User: How does an antibody grip a site where greasy helical side chains sit among charged and polar ones? The target is a CopG family transcriptional regulator from Rhizobium, possibly just one domain of it.

Target sequence: MLQSLISLDDREINLVTDAVQHWCSENKLDIDSVEGRRAITIAVDLVQTNTAPEQLLAELSQQMNQR

Starting antibody Fv: VH: QVQLVQSGAEVKKPGSSVKVSCKASGGTFSNVFIHWVRQAPGQGLEWMGGIFPRLGVADYNQRFKGRVTITADESTSTAYMELSSLRSEDTAVYYCARADLESENFGTFAYWGQGTLVTVSS VL: DIVMTQTPLSLSVTPGQPASISCRSSQSPKNPGFSKFFHWYLQKPGQSPQLLIYFISNRFSGVPDRFSGSGSGTDFTLKISRVEAEDVGVYYCMQPSELPTTFGQGTKLEIK

Folding the sequences together gives this model.
Amino acid sequence: MLQSLISLDDREINLVTDAVQHWCSENKLDIDSVEGRRAITIAVDLVQTNTAPEQLLAELSQQMNQR
Amino acid sequence: QVQLVQSGAEVKKPGSSVKVSCKASGGTFSNVFIHWVRQAPGQGLEWMGGIFPRLGVADYNQRFKGRVTITADESTSTAYMELSSLRSEDTAVYYCARADLESENFGTFAYWGQGTLVTVSS
Amino acid sequence: DIVMTQTPLSLSVTPGQPASISCRSSQSPKNPGFSKFFHWYLQKPGQSPQLLIYFISNRFSGVPDRFSGSGSGTDFTLKISRVEAEDVGVYYCMQPSELPTTFGQGTKLEIK
């Protein structure tokens, strides 16, 4: 997990952080939970595949609801 | 001007634990990685692990087999490294180092703490 | 783990003469996007390590232009065109891109 974060620039890591923190808050989960960790992984993948910033939270939520 | 200030030297007995702190002076841990590197007397540098404090994501060198715990408190700009089940071969200087994301040298250990000597002896 | 092997492990150099330090990695990074992630550090006597060269060949702020880095693949070189007394210390290569991050054994530079 740390490995994937070290490849992100400042803009990308802020997008990941904001989306994950928002999603965890909406779902009443700690960011260091199993779900929070999975959300980080998904958010990194979405940012690296050029998901539009305004769609990031919606796409994250959609993928978190898939198993 | 950002400096990393570490806690003072410690003398420990085998089997005990040590917790070393690393505080960013004059700044915060915004968009930084904190790494811990140790150096036994007369030896080279060994990476112990690192953390991204903003998300609480940490990874460790498996050579320490779960004896290392790295944590951070973004609100106080302080990172911690705890090494448990100390052995005499854990006698070393322990450094924290900062890697920023906002510069052309991102991912490098551009800023280092002054080091903390931990001595493990009977 | 990627093993970084430095040669020589010790150098004794007359002031004004050149010095060259080699570092070889046991393998290239699995992710080719990290192929440039190779750095050099200097630890002067009694000091913490300091960043010297980043991304193979870029001098960090304040590093004199007598220092240069080069290399590709698994073979990298640090050169000092004219060694000065302030250059004494231990030089380490590092790869940070495949965890665990690893350093070379160090090359001790002394003035003859």
């Amino acid at each position: 997990m740390l490995q994937s974060l070290i490849s992100l620039d400042d803009r990308e890591i802020n997008l990941v952080t904001d989306a994950v923190q928002h999603w965890c808050s909406e779902n009443k989960l700690d960011i260091d939970s199993v779900e929070g960790r999975r959300a980080i992984t998904i958010a990194v993948d979405l940012v690296q595949t050029n998901t539009a910033p305004e769609q990031l939270l919606a796409e994250l939520s959609q993928q978190m609801n898939q198993r | 001007q950002v400096q990393l200030v570490q806690s003072g030297a410690e003398v420990k007995k085998p089997g005990s634990s040590v917790k070393v702190s690393c505080k960013a002076s004059g700044g915060t841990f915004s968009n930084v990685f904190i790494h811990w590197v140790r150096q036994a007397p007369g030896q080279g540098l060994e990476w112990m692990g690192g953390i991204f404090p903003r998300l609480g994501v940490a990874d460790y060198n498996q050579r320490f087999k779960g004896r290392v715990t790295i944590t951070a408190d973004e609100s106080t700009s302080t990172a911690y490294m705890e090494l448990s089940s100390l052995r005499s071969e854990d006698t070393a200087v322990y450094y924290c180092a900062r890697a920023d994301l906002e510069s052309e040298n991102f991912g490098t250990f551009a800023y280092w703490g002054q080091g903390t000597l931990v001595t493990v002896s009977s | 783990d990627i093993v970084m092997t430095q040669t020589p492990l010790s150098l004794s150099v007359t002031p004004g003469q050149p010095a060259s330090i080699s570092c070889r990695s046991s393998q290239s990074p699995k992710n080719p996007g990290f192929s440039k992630f190779f750095h050099w550090y200097l630890q002067k006597p009694g000091q913490s390590p300091q960043l010297l060269i980043y991304f193979i060949s870029n001098r960090f702020s304040g590093v004199p232009d007598r220092f240069s880095g080069s290399g590709s693949g698994t073979d990298f070189t640090l050169k000092i065109s004219r060694v000065e007394a302030e250059d004494v210390g231990v030089y380490y290569c590092m790869q940070p891109s495949e965890l665990p991050t690893t350093f070379g054994q160090g090359t001790k530079l002394e003035i003859k």

Expert: It has to cover hydrocarbon while leaving polar groups with partners or water. All structures and binding outcomes here are predictions from modelled complexes, not measurements. Numbering runs sequentially along each chain.

Initially, heavy F33, F52, L55 and V57 cover a surface that includes target L2, L5, I6, I13 and I40. Heavy R54 reaches target N14 and D18, while the light chain meets target Q3 and S7. Each step is compared with the incumbent, the best design so far.

User: True or false: relative to the start, heavy F106N would favor binding.

Expert: True, by a large predicted margin, and it becomes the incumbent. The phenylalanine only grazes target I6, and the asparagine grazes target I6 and I13. Contacts rearrange elsewhere: heavy N31 meets target I13, heavy R54 gains a backbone hydrogen bond with target Q21, and the backbone bond to target R37 passes from heavy G56 to A58. Removing an underused ring may let the loops settle better.

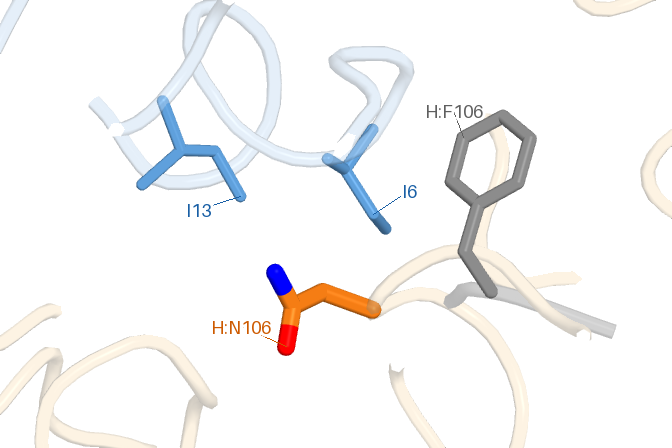
Heavy F106N near target I6 and I13, with the old binder laid onto the new pose, the old side chain gray, the new one orange and target residues blue. The close-ups each come from a single predicted structure, whose polar contacts are dashed; the description keeps to bonds found in a majority of the models.

User: Is the variant with heavy F33I, heavy N105Y and light K36R stronger or weaker than the incumbent?

Expert: Neither; predicted binding is about equal, so the incumbent stays. Heavy I33 keeps the ring's contact with target L2 but loses L5, which heavy L101 picks up, perhaps in compensation. The other two positions make no steady target contact before or after.

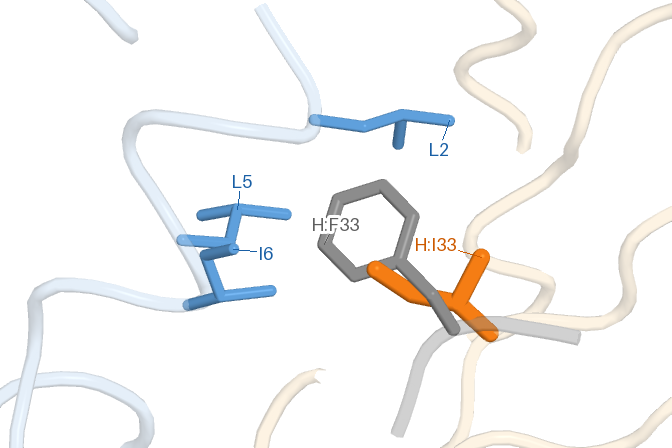
Heavy F33I beside target L2, L5 and I6.

User: Would heavy L55Q, heavy G56E and light E98A hurt binding?

Expert: Yes, they are predicted to hurt badly. In the incumbent, heavy L55 rests against target T17, Q21, I31 and I40, heavy G56 skims target D32, and light E98 skims target Q3. The variant cannot be placed reliably, so its contacts are unknown. A polar amide in a greasy patch and a carboxylate near an aspartate are both plausible liabilities.

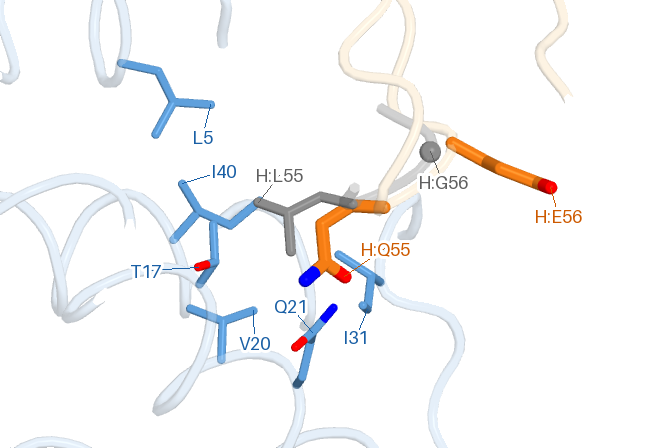
Heavy L55Q and G56E laid onto the earlier pose, near target T17, Q21, I31 and I40.

User: True or false: heavy N105L, light F37Y and light L99D would favor binding.

Expert: False; they are expected to weaken it. Light F37 contacts target I6 and S7, whereas the tyrosine keeps only I6. Light 99 still brushes target Q3, and heavy 105 still lacks a steady partner. These small differences do not identify a cause.

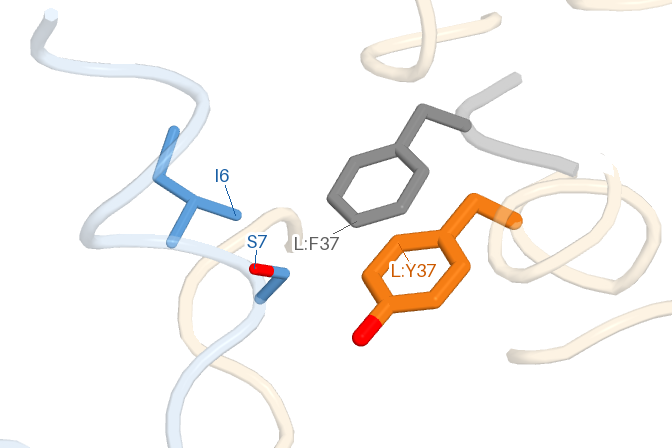
Light F37Y beside target I6 and S7.

User: Do heavy F33I, heavy N105Y and light L99D make a stronger binder or a weaker one?

Expert: Neither, by prediction. Heavy I33 again gives up target L5, heavy 105 stays unengaged, and light D99 grazes target M1 as well as Q3. Heavy N31 and F52 lose target I13, while heavy N106 gains a hydrogen bond to the target I6 backbone, so losses and gains may cancel.

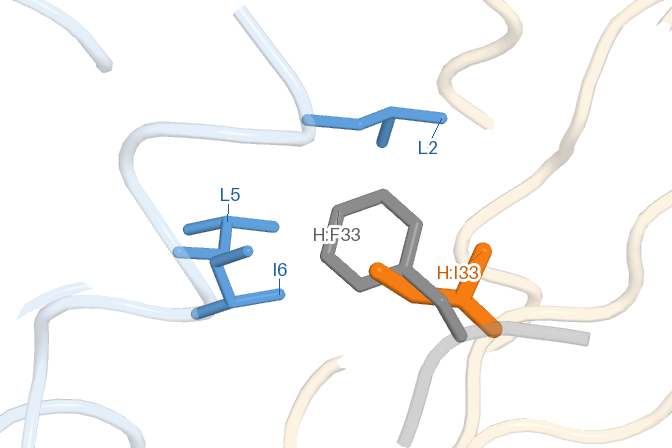
Heavy F33I with target L2, L5 and I6.

User: Would light F34L hurt how the binder sticks?

Expert: No, little effect is predicted. Leucine keeps the contact with target S7 and loses I6, whose backbone gains a hydrogen bond from heavy N106. The aromatic ring appears dispensable.

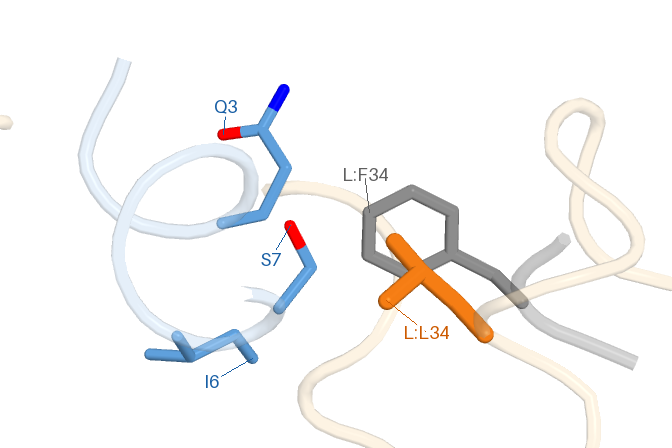
Light F34L near target Q3, I6 and S7.

User: True or false: heavy R54H would favor binding.

Expert: False; predicted binding falls sharply. Arginine hydrogen-bonds to target N14 and forms a salt bridge with target D18. Histidine still touches target T17 and hydrogen-bonds to Q21, but loses both the N14 and D18 interactions. It is shorter and mostly neutral, so this single mutation suggests that reach and positive charge matter here.

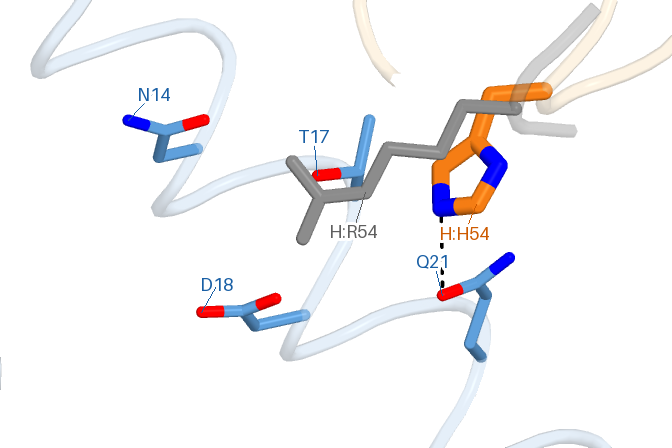
Heavy R54H facing target N14, T17, D18 and Q21.

User: Which describes the light P32A, F37Y and L99D variant, stronger or weaker?

Expert: Neither; it is modelled as equivalent. Light 32 has no steady contact either way, light Y37 keeps target I6 without S7, and light D99 skims target M1 and Q3. The last two mutations also occur in the weaker variant with heavy N105L, so their effect either is small or depends on their company.

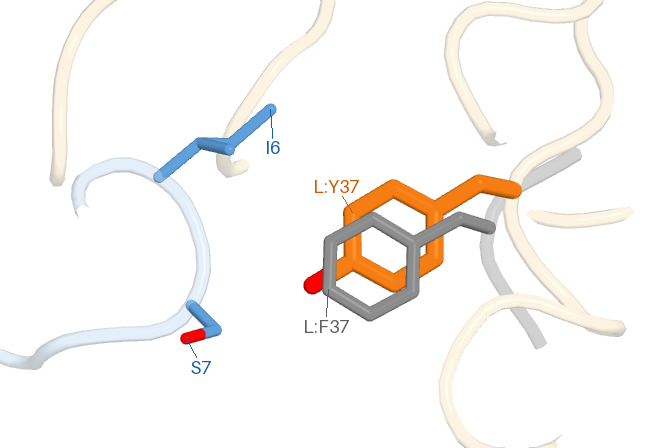
Light F37Y with target I6 and S7.

User: Would heavy G56S, light F37L and light P96D hurt?

Expert: Yes, a large loss is predicted. Light 37 lets go of target I6 and S7, and light 96 loses its backbone hydrogen bond to target Q3. Heavy S56 grazes target I31 and R37 in addition to D32, while neighboring heavy R54 and A58 lose backbone bonds. Both chains are disturbed, and no single mutation can be blamed.

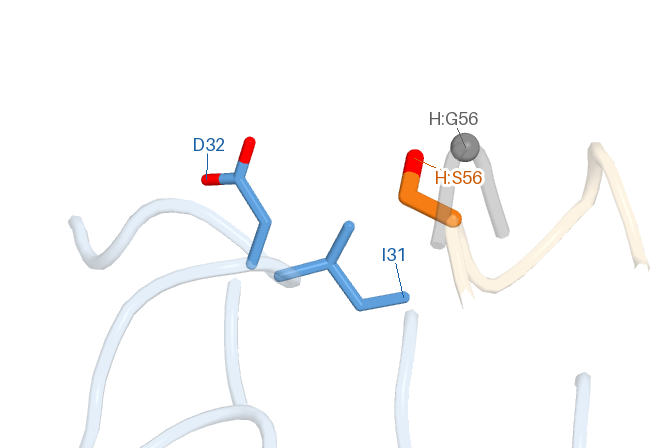
Heavy G56S near target I31 and D32.

User: True or false: heavy L101P would favor binding.

Expert: False; computed binding is essentially unaffected. In this incumbent the leucine only brushes target D10 and I13, and proline still brushes D10. There seems to be little packing to lose.

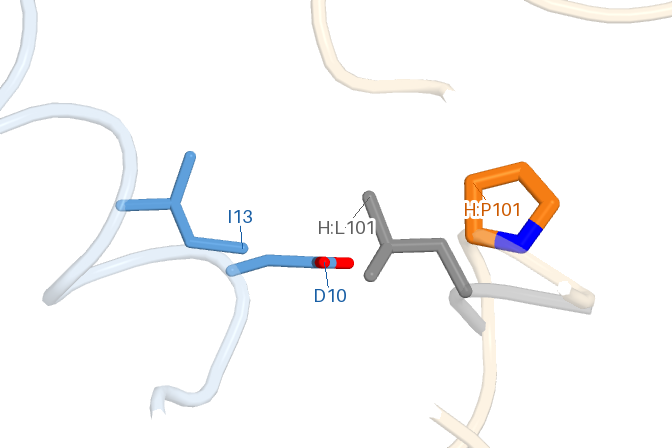
Heavy L101P near target D10 and I13.

User: Is heavy L101K stronger or weaker than the incumbent?

Expert: Neither; the prediction is about the same. Lysine gives up the faint contact with target I13 and stays near target D10. No salt bridge appears, a reminder that a nearby opposite charge does not guarantee a gain.

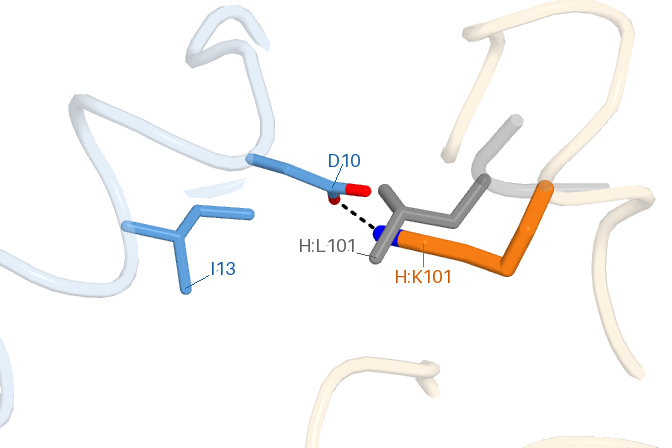
Heavy L101K near target D10 and I13.

User: Would heavy L55M hurt binding?

Expert: No, no real effect is expected. Methionine retains target T17, I31 and I40, trading Q21 for L5 and V20. Another flexible hydrophobic side chain apparently serves this patch equally well. The incumbent still carries only heavy F106N.

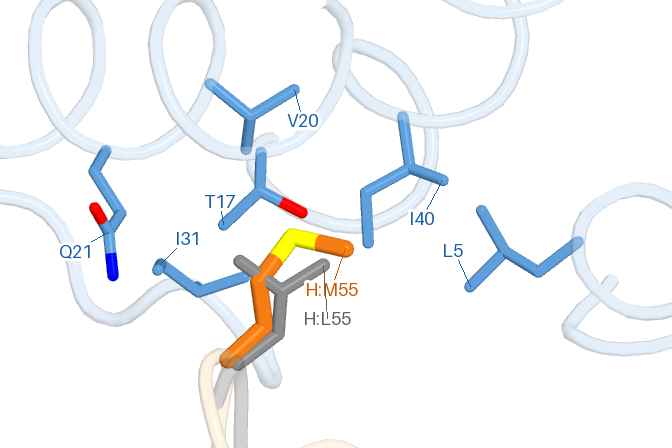
Heavy L55M among target L5, T17, V20, Q21, I31 and I40.

User: True or false: heavy F33I, heavy E102G and light F34E would favor binding.

Expert: True; predicted binding improves, and all three join the incumbent. Heavy I33 keeps target L2 without L5, and light E34 leaves target I6 and S7. Heavy 102, previously without a steady contact, now skims target L8, D9, D10 and I13. Heavy L101 settles against target L5, and heavy N106 bonds to the target I6 backbone.

Removing a carboxylate near two target aspartates may let the loop approach, but the mutations arrive together, so the credit remains shared.

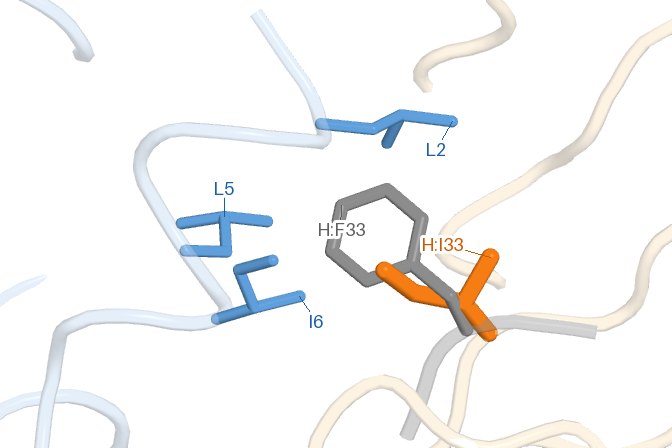
Heavy F33I alongside target L2, L5 and I6.

User: Against this incumbent, do heavy I33L, L55S and L101K give a stronger binder or a weaker one?

Expert: A much weaker one, by prediction. Heavy L33 adds target L5 and I6, but heavy K101 loses target L5, I6 and I13, and heavy S55 only grazes the patch that leucine covers. The pose shifts, and heavy R54 loses target N14 and T17. Lost hydrophobic packing is a likely cause. The earlier tolerance of heavy L101K may not carry over now that this leucine is more engaged.

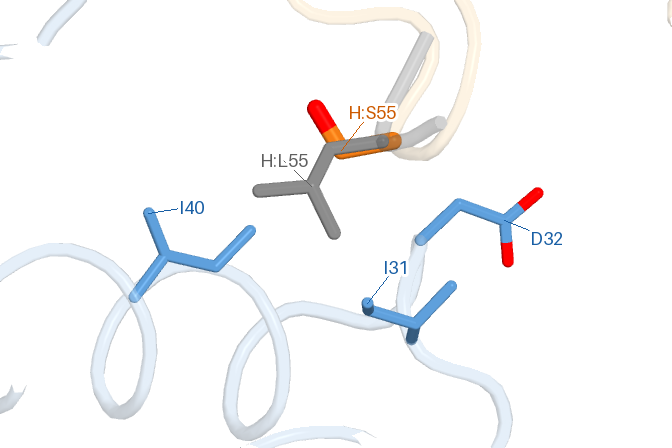
Heavy L55S near target I31, D32 and I40, with the old binder laid onto the new pose.

User: Would heavy F52Y, D59I and G107W hurt?

Expert: Yes, severely, according to the prediction. Heavy Y52 adds target I13 and a hydrogen bond to T17, and heavy W107 leans on target I6, which glycine hardly reaches. However, heavy I59 loses the aspartate's hydrogen bonds to the target M1 and L2 backbone and its salt bridge with target R37. That loss may outweigh the added contacts, though it is not isolated here.

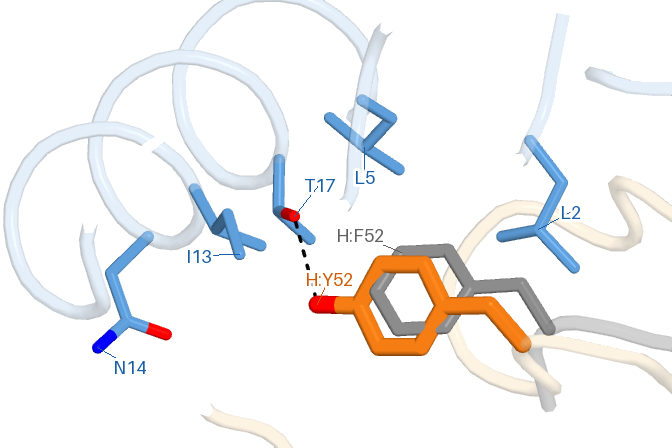
Heavy F52Y among target L2, L5, I13, N14 and T17.

User: True or false: heavy F52M, G56Y and L101I would favor binding.

Expert: False; they are predicted to disfavor it strongly. Heavy M52 keeps target L5 and adds I13, and heavy Y56 lies more firmly against target D32. Meanwhile, heavy I101 loses target L5 and I6, and heavy L55 loses target Q21 and I31. Bulk in place of glycine could distort one loop, and altered branching could loosen the other.

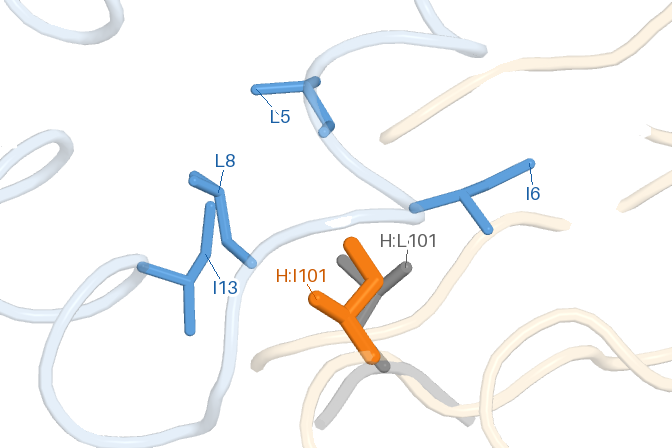
Heavy L101I near target L5, I6, L8 and I13.

User: Is the heavy G50M, G56K and A58R variant stronger or weaker?

Expert: Weaker, as modelled. Heavy M50 makes fuller contact with target L2, heavy R58 adds a salt bridge with target D32, and heavy 56 still only skims that aspartate. Yet heavy I33 loses target L2, and heavy D59 loses its bond to the target M1 backbone. The new contacts may displace more useful ones.

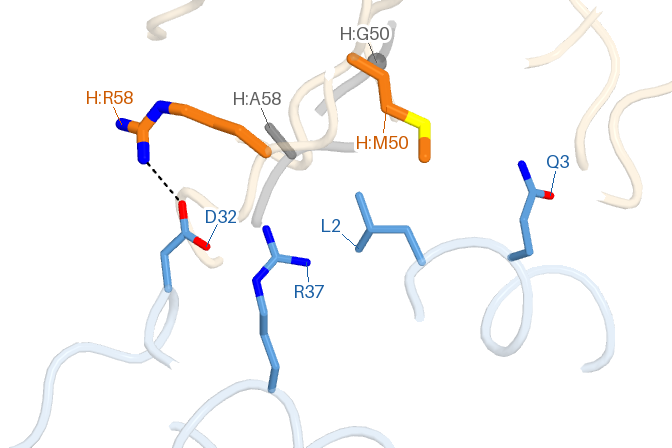
Heavy A58R and G50M with target L2, Q3, D32 and R37.

User: Would heavy D59S hurt how the binder sticks?

Expert: Yes, it is predicted to hurt greatly. Serine still touches target L2, but the hydrogen bonds to the target M1 and L2 backbone and the salt bridge with target R37 disappear. As a lone mutation, it suggests that polarity is not enough and the carboxylate matters, consistent with the variant containing heavy D59I.

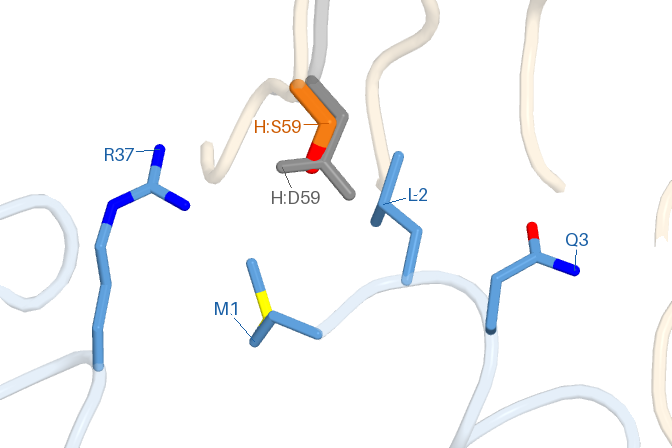
Heavy D59S near target M1, L2, Q3 and R37.

User: Which design comes out best overall?

Expert: The one carrying heavy F33I, E102G and F106N with light F34E. Its predicted binding is far better than the start's, and its interface is modelled with confidence.

Final sequence: VH: QVQLVQSGAEVKKPGSSVKVSCKASGGTFSNVIIHWVRQAPGQGLEWMGGIFPRLGVADYNQRFKGRVTITADESTSTAYMELSSLRSEDTAVYYCARADLGSENNGTFAYWGQGTLVTVSS VL: DIVMTQTPLSLSVTPGQPASISCRSSQSPKNPGESKFFHWYLQKPGQSPQLLIYFISNRFSGVPDRFSGSGSGTDFTLKISRVEAEDVGVYYCMQPSELPTTFGQGTKLEIK

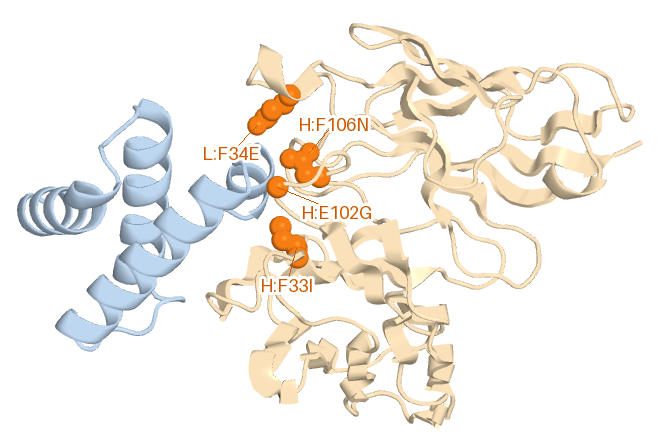
The final complex, with the target pale blue, the binder pale orange and side chains that differ from the start as orange spheres.

User: What does this target want from a binder?

Expert: The predictions favor two charged anchors with hydrophobic packing between them. Single mutations support arginine at heavy 54, reaching target N14 and D18, and aspartate at heavy 59, holding target R37 and the backbone of M1 and L2. Heavy 55 suits leucine or methionine against target T17, I31 and I40. Heavy I33, F52 and L101, with light F37, cover target L2, L5, I6 and I13, while heavy N31 hydrogen-bonds to target D10 and N14.

They also favor asparagine over phenylalanine at heavy 106 and, less certainly, glycine at heavy 102 near target D9 and D10. They disfavor replacing either anchor with a side chain that lacks its charge. On the evidence of combined mutations only, it also seems best to avoid polar residues at heavy 55, replacements for heavy G56, and added bulk that costs existing hydrogen bonds.